A lysine on a helix of UvsY stood out at the binding site, where both CDR1 and CDR3 of the starting nanobody met it.

UvsY sequence: MTLEELQEQVDKDLKINETELDLESLKTPQLHNKYLKHYNNFKLLLTRAESDYKILKRVKWEYYTGKASPKIYQEKPFNLKIMKSDIDKYLESDEELIKAKQKIDYLETIVNYLDRTLKTISSRDWQIRNSIEWRKFTSGAI

Starting nanobody: QVQLVESGGGLVQPGRSLRLSCAASGYDIIGDYLAWYRQAPGKQRELVASILSELFPKYADSVKGRFTISRDNGKNTVYLQMNSLKPEDTAVYYCNVWLLDYWGQGTQVTVSS

The two are predicted to dock like this:
Amino acid sequence: MTLEELQEQVDKDLKINETELDLESLKTPQLHNKYLKHYNNFKLLLTRAESDYKILKRVKWEYYTGKASPKIYQEKPFNLKIMKSDIDKYLESDEELIKAKQKIDYLETIVNYLDRTLKTISSRDWQIRNSIEWRKFTSGAI
Amino acid sequence: QVQLVESGGGLVQPGRSLRLSCAASGYDIIGDYLAWYRQAPGKQRELVASILSELFPKYADSVKGRFTISRDNGKNTVYLQMNSLKPEDTAVYYCNVWLLDYWGQGTQVTVSS
């Protein structure tokens, strides 16, 4: 599920039918659970991506410091002797590390979006109650 | 809109080779964990090979020394070179992108005389 697909789902689900406020008030637990499941799934994916990044960073550190296996250097030569103070420059410019970090940032964006969406869904009952009270006021029911 | 498309399966005789390809679209595979799984009839899906980077392939014991996983980041594609095929390698082979748990449709590999 992409961020765009998730945003489209939320756009539909946050709509409140003003003619069925009693039924809408009963939907809040279901909506909350739906997006809590998404939140938990993406949180687990973020944890997996962070773990993979740490492993990849170690493998790349070994490569740039000459500590990888000889077979790896036969396939991807790296003959420079890098000063300790310069190793981070090579790690920060490594394409695989950059792309792995971008995927973490994308998942963090999704997790943060879901967290805020859950808070909006939690406030839904207050919004529905205020709408019911306004209808009572405007209709003279009290 | 992420799609993984496997190809290269077929019917081959024991001892022959096949090369499977998995082309990804709508997703950049660079920096991700890629895997090949297989499922024989009546069996659970099992991991065959995985690759985190061009530097870190891993293999199931049953295929070590015979199969090679590789990737071409420029083509957004992962490969499985299968040498010295045996009848027990007969299965549907699936490509997997681990991070978002995307799967291909599978490609059939049949090894028989």
């Amino acid at each position: 599920m992409t961020l765009e697909e998730l945003q489209e789902q939320v756009d539909k689900d946050l709509k409140i039918n003003e003619t069925e406020l009693d039924l809408e008030s009963l939907k809040t637990p279901q909506l909350h659970n739906k997006y809590l499941k998404h939140y938990n799934n993406f949180k687990l994916l973020l944890t997996r991506a962070e773990s993979d990044y740490k492993i990849l960073k170690r493998v790349k550190w070994e490569y740039y410091t000459g500590k990888a296996s000889p077979k790896i250097y036969q396939e991807k030569p790296f003959n420079l002797k890098i000063m300790k103070s310069d190793i981070d420059k090579y790690l920060e410019s490594d394409e695989e590390l950059i792309k792995a970090k971008q995927k973490i940032d994308y998942l963090e964006t999704i997790v943060n979006y879901l967290d805020r969406t859950l808070k909006t869904i939690s406030s839904r009952d207050w919004q529905i109650r205020n709408s019911i009270e306004w209808r009572k006021f405007t209709s003279g029911a009290i | 809109q992420v799609q993984l498309v496997e190809s290269g399966g077929g019917l081959v005789q024991p001892g022959r080779s096949l090369r499977l390809s998995c082309a990804a679209s709508g997703y950049d595979i660079i920096g991700d964990y890629l895997a090949w799984y297989r499922q024989a009839p009546g069996k659970q899906r099992e991991l065959v090979a995985s690759i985190l980077s061009e530097l870190f392939p891993k293999y199931a014991d049953s295929v070590k020394g015979r199969f090679t996983i590789s990737r071409d980041n420029g083509k957004n594609t992962v490969y499985l070179q299968m040498n010295s095929l045996k009848p027990e390698d007969t299965a549907v082979y699936y490509c997997n992108v681990w991070l978002l748990d995307y799967w291909g449709q599978g490609t059939q590999v049949t090894v028989s005389s």

All structures and changes in binding were predicted by computation, and none was confirmed by experiment. Numbering runs sequentially along each chain, and every swap was made in the binder.

The first step paired I30->R with Y33->F in CDR1. I30 had lain against target E95, E96 and K99, with a backbone hydrogen bond to K103, while Y33 grazed target D52. The pair came out behind the starting design in the prediction. No reliable binding arrangement emerged, leaving the cause open.

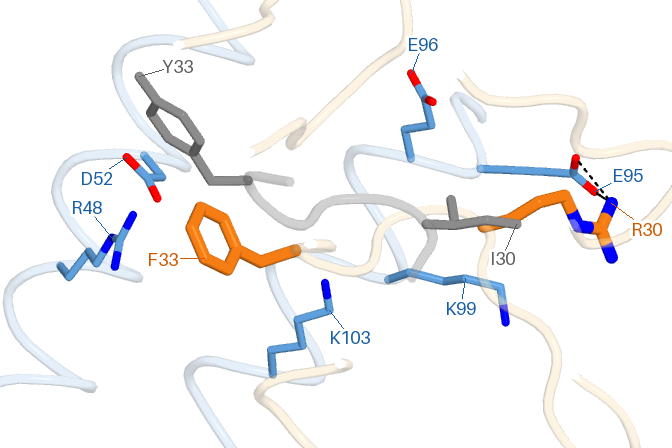
I30->R and Y33->F near target D52, E96 and K99, with old side chains gray, new ones orange and target residues blue. The close-ups each come from a single predicted structure, whose polar contacts are dashed; the text counts only contacts that most of the models share.

Step 2 combined S53->K and L99->M. The serine had hydrogen-bonded to target E96, and the leucine had rested on target A49, K103 and L107. The prediction put this variant far behind, without a dependable placement. Lysine's charge suits glutamate, but its length may have prevented the close bond that serine made.

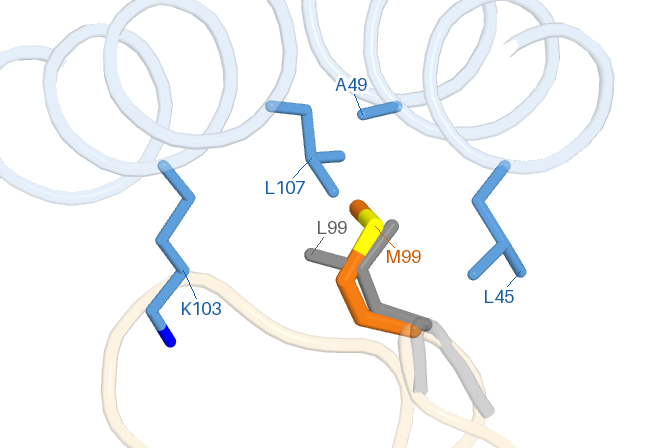
L99->M, overlaid on the earlier pose, beside target A49, K103 and L107.

In CDR2, E54->H and F56->K replaced a salt bridge to target K76 and a contact with target V59. This design came out behind in the prediction, and its position was uncertain. Losing the charge pair or putting lysine against a hydrophobic surface could each have contributed.

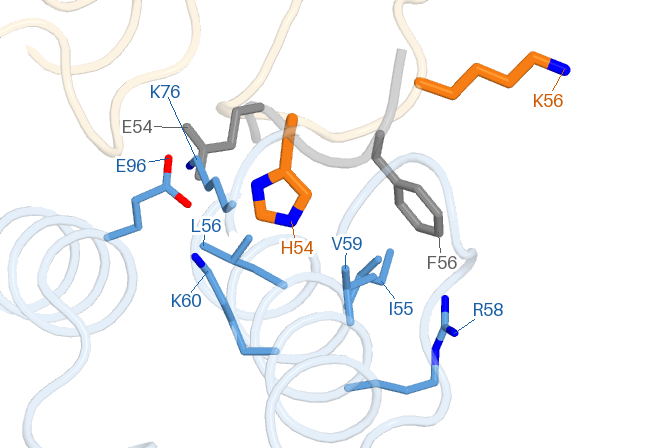
E54->H and F56->K with target V59, K60 and K76.

Next, S53->A removed the hydroxyl bonded to target E96, and L55->F changed a leucine nestled among target V59, Y63 and I72. The variant fell behind in the prediction. Its contacts were unresolved, though a lost hydrogen bond and an oversized ring were both plausible causes.

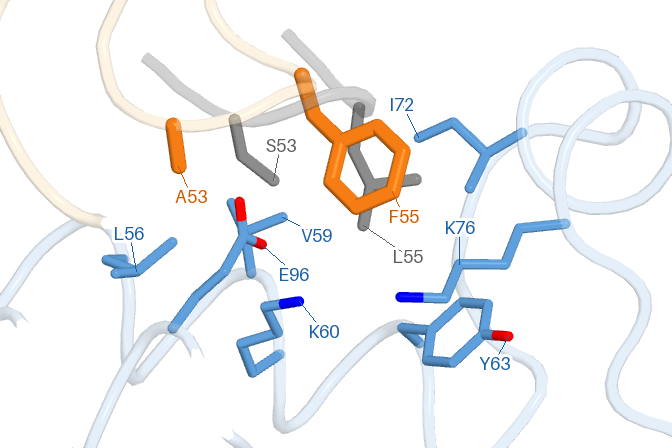
S53->A and L55->F with target V59, Y63, I72 and E96.

Step 5 brought G31->E, where glycine had skimmed target E96, A100 and K103, and L99->F, at the contact with target A49, K103 and L107. The predicted result was far behind. No trustworthy complex was obtained, but the glutamate may have been repelled by target E96, or either larger side chain may have lacked room.

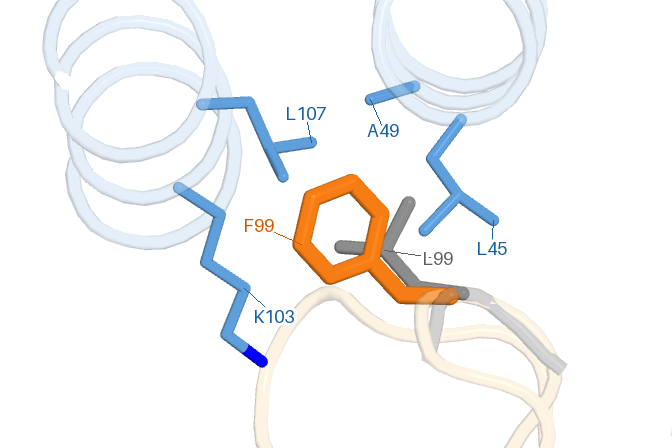
L99->F, overlaid on the earlier pose, near target L45, A49 and L107.

D28->V removed a salt bridge to target K99, accompanied by L99->M at the leucine touching target A49, K103 and L107. Together they came out behind in the prediction, with no clear binding mode. Methionine had now appeared in two losing pairs, though never alone.

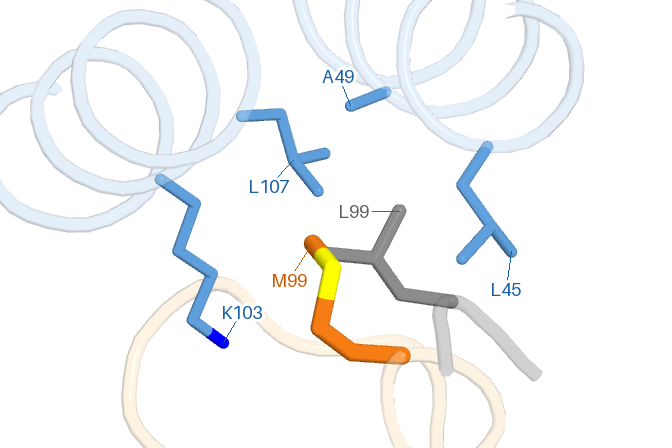
L99->M among target L45, A49, K103 and L107.

Step 7 made I29->V and I30->D. The first isoleucine had only brushed target K103, whereas the second had covered target E95, E96 and K99. In the prediction the variant finished behind and could not be placed reliably. An aspartate beside two target glutamates suggested charge repulsion.

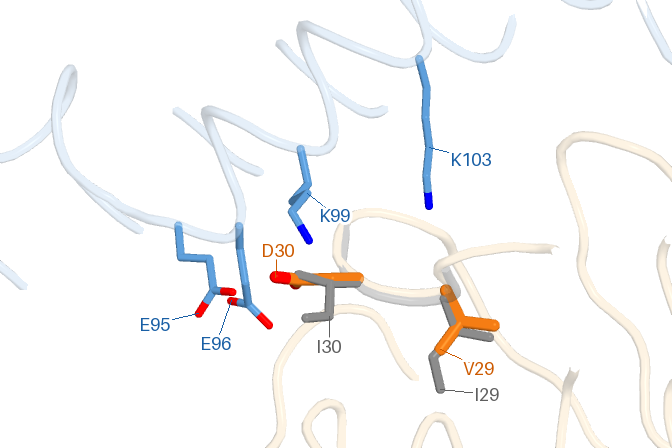
I29->V and I30->D, overlaid on the earlier pose, near target E95, E96 and K103.

I30->E and S53->T then altered two residues that had both touched target E96, one by packing and one by a hydrogen bond. This pair came out far behind in the prediction. Its geometry remained uncertain, but added negative charge and an extra methyl group might both have disturbed the fit at this acidic patch.

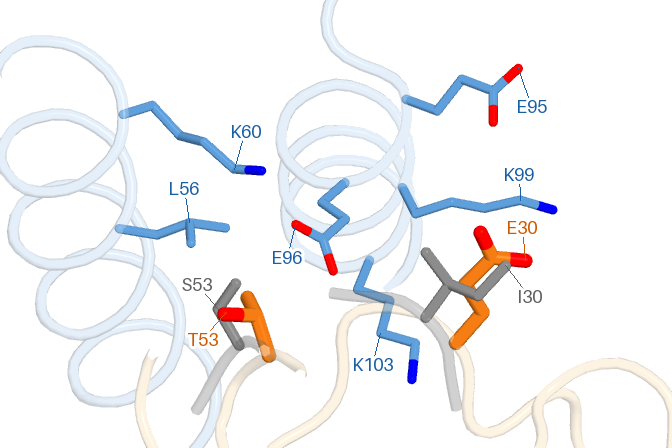
I30->E and S53->T with target E95, E96 and K99.

Step 9 joined I30->V, at the contact with target E95, E96 and K99, to E54->Y, at the salt bridge with target K76. The prediction came out about level, so the starting design was retained. Valine kept the isoleucine's contacts, and tyrosine lay against target K76 and E96, perhaps offsetting the lost charge pair.

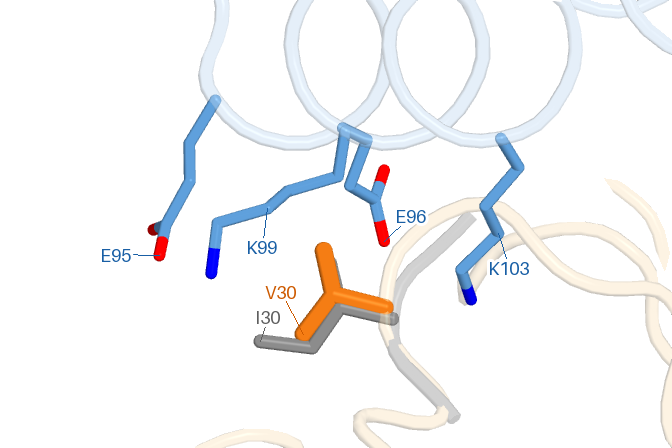
I30->V with target E95, E96, K99 and K103.

I30->A shortened the side chain lying on target E95, E96 and K99, while S53->T changed the hydrogen-bond partner of E96. The variant landed behind in the prediction, with no settled placement. Alanine may have been too small to preserve the packing, although threonine could equally have been responsible.

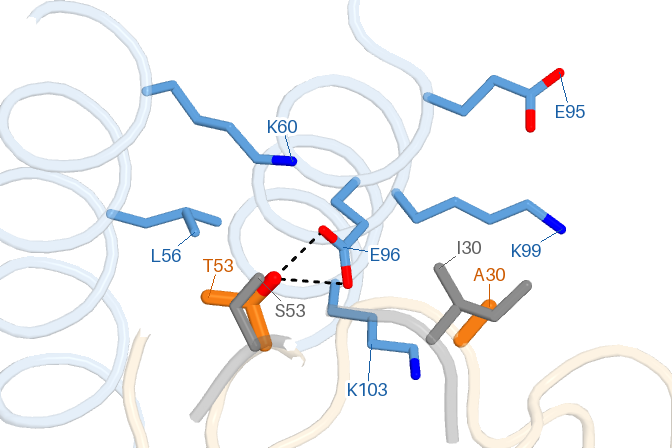
I30->A and S53->T near target E95, E96 and K99.

Step 11 introduced L55->I and W98->K. The leucine had sat among target V59, Y63 and I72, and the CDR3 tryptophan against target R48 and D52. This variant came out far ahead in the prediction and became the best design so far. Binder K98 formed a salt bridge with target D52, while binder I55 kept the leucine's partners and also reached target K60 and K76. Elsewhere, binder R71 gained a salt bridge to target E96, and binder D32 lost its bridge to target K103. Pairing the target's aspartate with a positive charge was a likely benefit, but neither swap was tested separately.

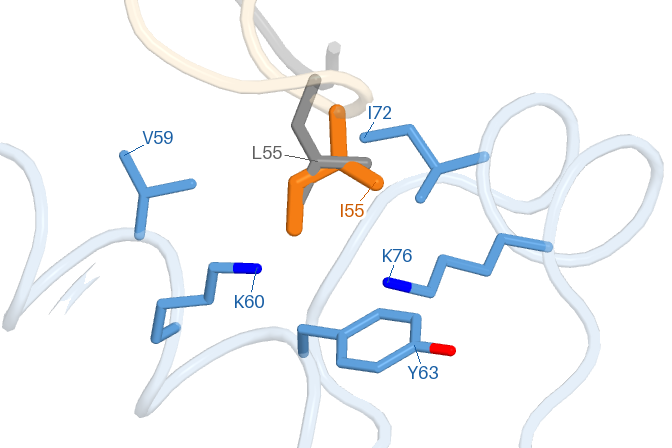
L55->I among target V59, K60, Y63, I72 and K76.

On that background came I30->Y and L100->W. The isoleucine had been resting on target E96 and K99, and the leucine had scarcely reached target L45 and L107. The pair came out behind the best design so far in the prediction. Tyrosine hydrogen-bonded to target E95, and tryptophan covered target L45, Y106 and L107. However, binder Y27 and L99 lost packing on target K103, as did binder D28 on target K99, so the large rings may have displaced their neighbours.

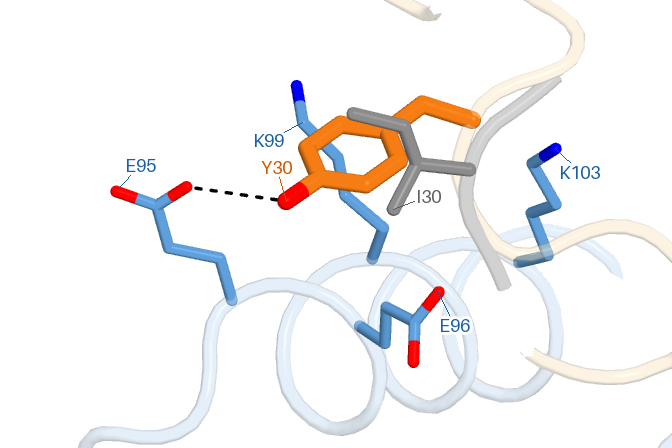
I30->Y beside target E95, E96, K99 and K103.

Step 13 made L52->I and F56->Y in CDR2, where the leucine had touched target I55 and L56, and the phenylalanine target I55 and V59. The prediction placed this design ahead, and both swaps were carried forward. Binder I52 only grazed target L56, while binder Y56 met target V59 and I72. Binder Y33 gained hydrogen bonds to the backbone of target D52 and L56, suggesting a small resettling of the interface, although some packing was lost elsewhere.

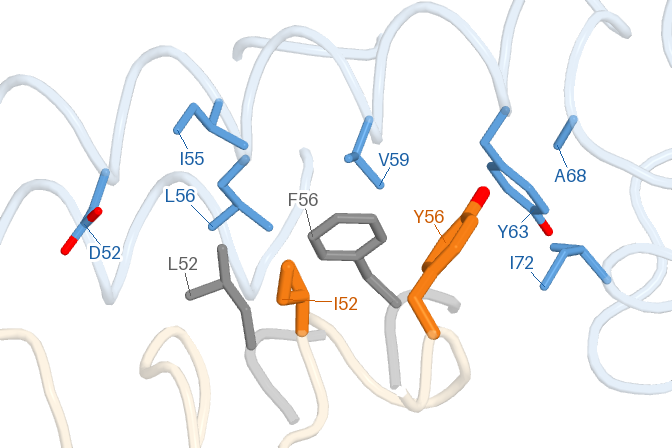
L52->I and F56->Y with target I55, L56, V59 and I72.

I29->P and L100->F followed. The isoleucine had made marginal contact with target K103, and the leucine had by then settled on target Y106 and L107. The variant came out ahead in the prediction and became the best design so far. Phenylalanine extended the contact to target L45, while proline still only brushed target K103, and binder Y33 lost its new hydrogen bonds. Better coverage of the hydrophobic patch, a stiffer CDR1 or both could explain the gain.

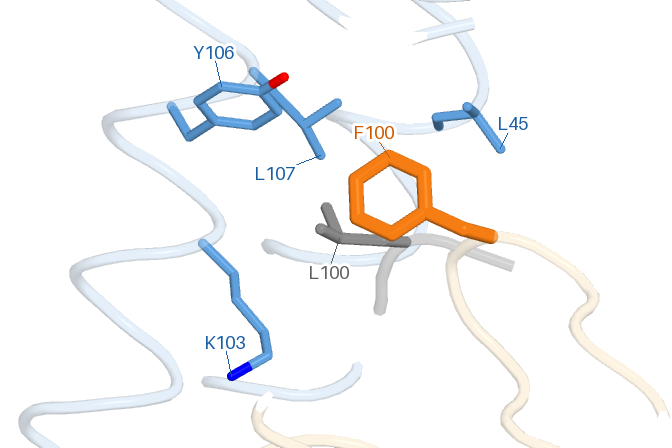
L100->F near target L45, Y106 and L107.

Step 15 applied S53->Q to the serine bonded to target E96, and L99->A to the leucine against target A49, K103 and L107. It fell far behind in the prediction and gave no dependable complex. Glutamine may have been too long for the serine's place, and alanine too short to fill the leucine's.

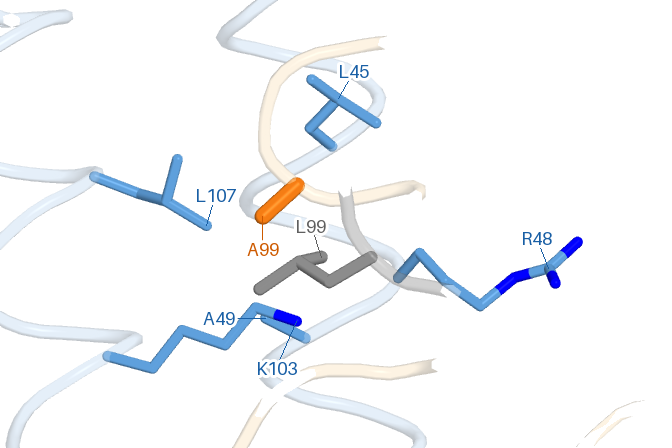
L99->A with target A49, K103 and L107.

Y33->F and K98->L changed two partners of target D52: the tyrosine had leaned on it, and the lysine had formed a salt bridge with it while touching target R48. The prediction left this pair far behind. Phenylalanine kept the tyrosine's contact, but leucine made only a backbone hydrogen bond to target R48. The lost salt bridge seemed the likelier cause, though a role for the missing hydroxyl could not be excluded.

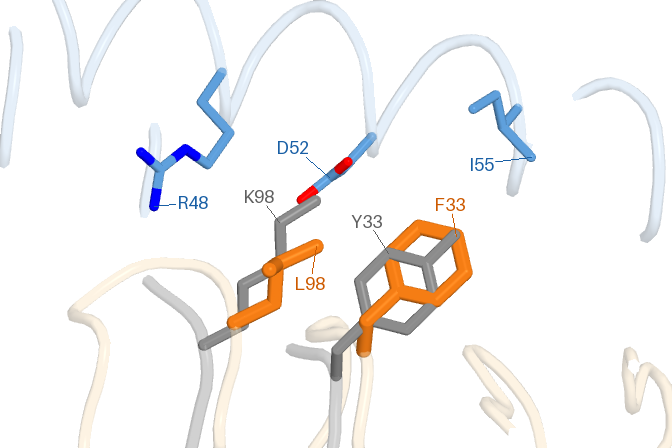
Y33->F and K98->L with target R48, D52 and I55.

Step 17 made the reversals I52->L and Y56->F. The isoleucine had been touching target D52 and L56, and the tyrosine target V59. The result was about level in the prediction, and the swaps were not kept. Leucine met target I55 and L56, and phenylalanine met target I55 and V59. The contacts did not explain why undoing an earlier gain made so little difference.

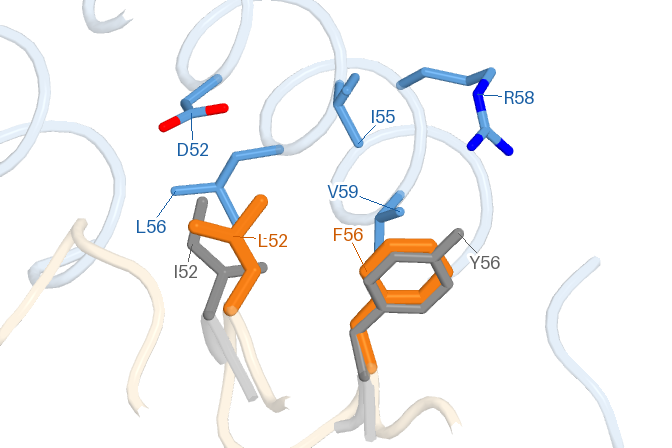
I52->L and Y56->F near target D52, I55, L56 and V59.

The best design overall was that of step 14, which came out far ahead of the start in the prediction and had a confidently modelled interface. It carried I29->P, L52->I, L55->I, F56->Y, W98->K and L100->F.

Final nanobody: QVQLVESGGGLVQPGRSLRLSCAASGYDPIGDYLAWYRQAPGKQRELVASIISEIYPKYADSVKGRFTISRDNGKNTVYLQMNSLKPEDTAVYYCNVKLFDYWGQGTQVTVSS

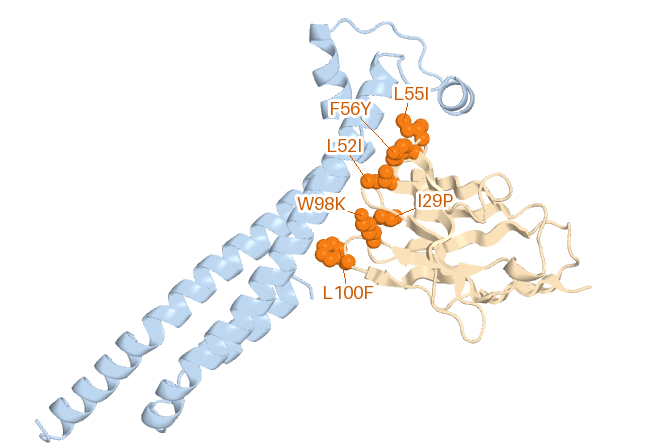
The final complex, with UvsY pale blue, the nanobody pale orange and side chains that differ from the start as orange spheres.

Because swaps came in pairs, preferences at single positions remained inferences. In CDR3, the predictions favored lysine at binder position 98 to pair with target D52, leucine at 99 against target A49, K103 and L107, and phenylalanine at 100 over target L45, Y106 and L107. In CDR2, they favored serine at 53 to hydrogen-bond with target E96 and isoleucine at 55 among target V59, Y63 and I72. There was more latitude at binder positions 52 (leucine or isoleucine), 54 (glutamate or tyrosine) and 56 (phenylalanine or tyrosine). In CDR1, the favored designs kept aspartate at 28 for target K99, a medium-sized branched hydrophobic residue at 30 and tyrosine at 33. The predictions disfavored designs that replaced binder S53 or L99, put a charged, tiny or bulky aromatic side chain at binder position 30, or gave up the salt bridge to target D52.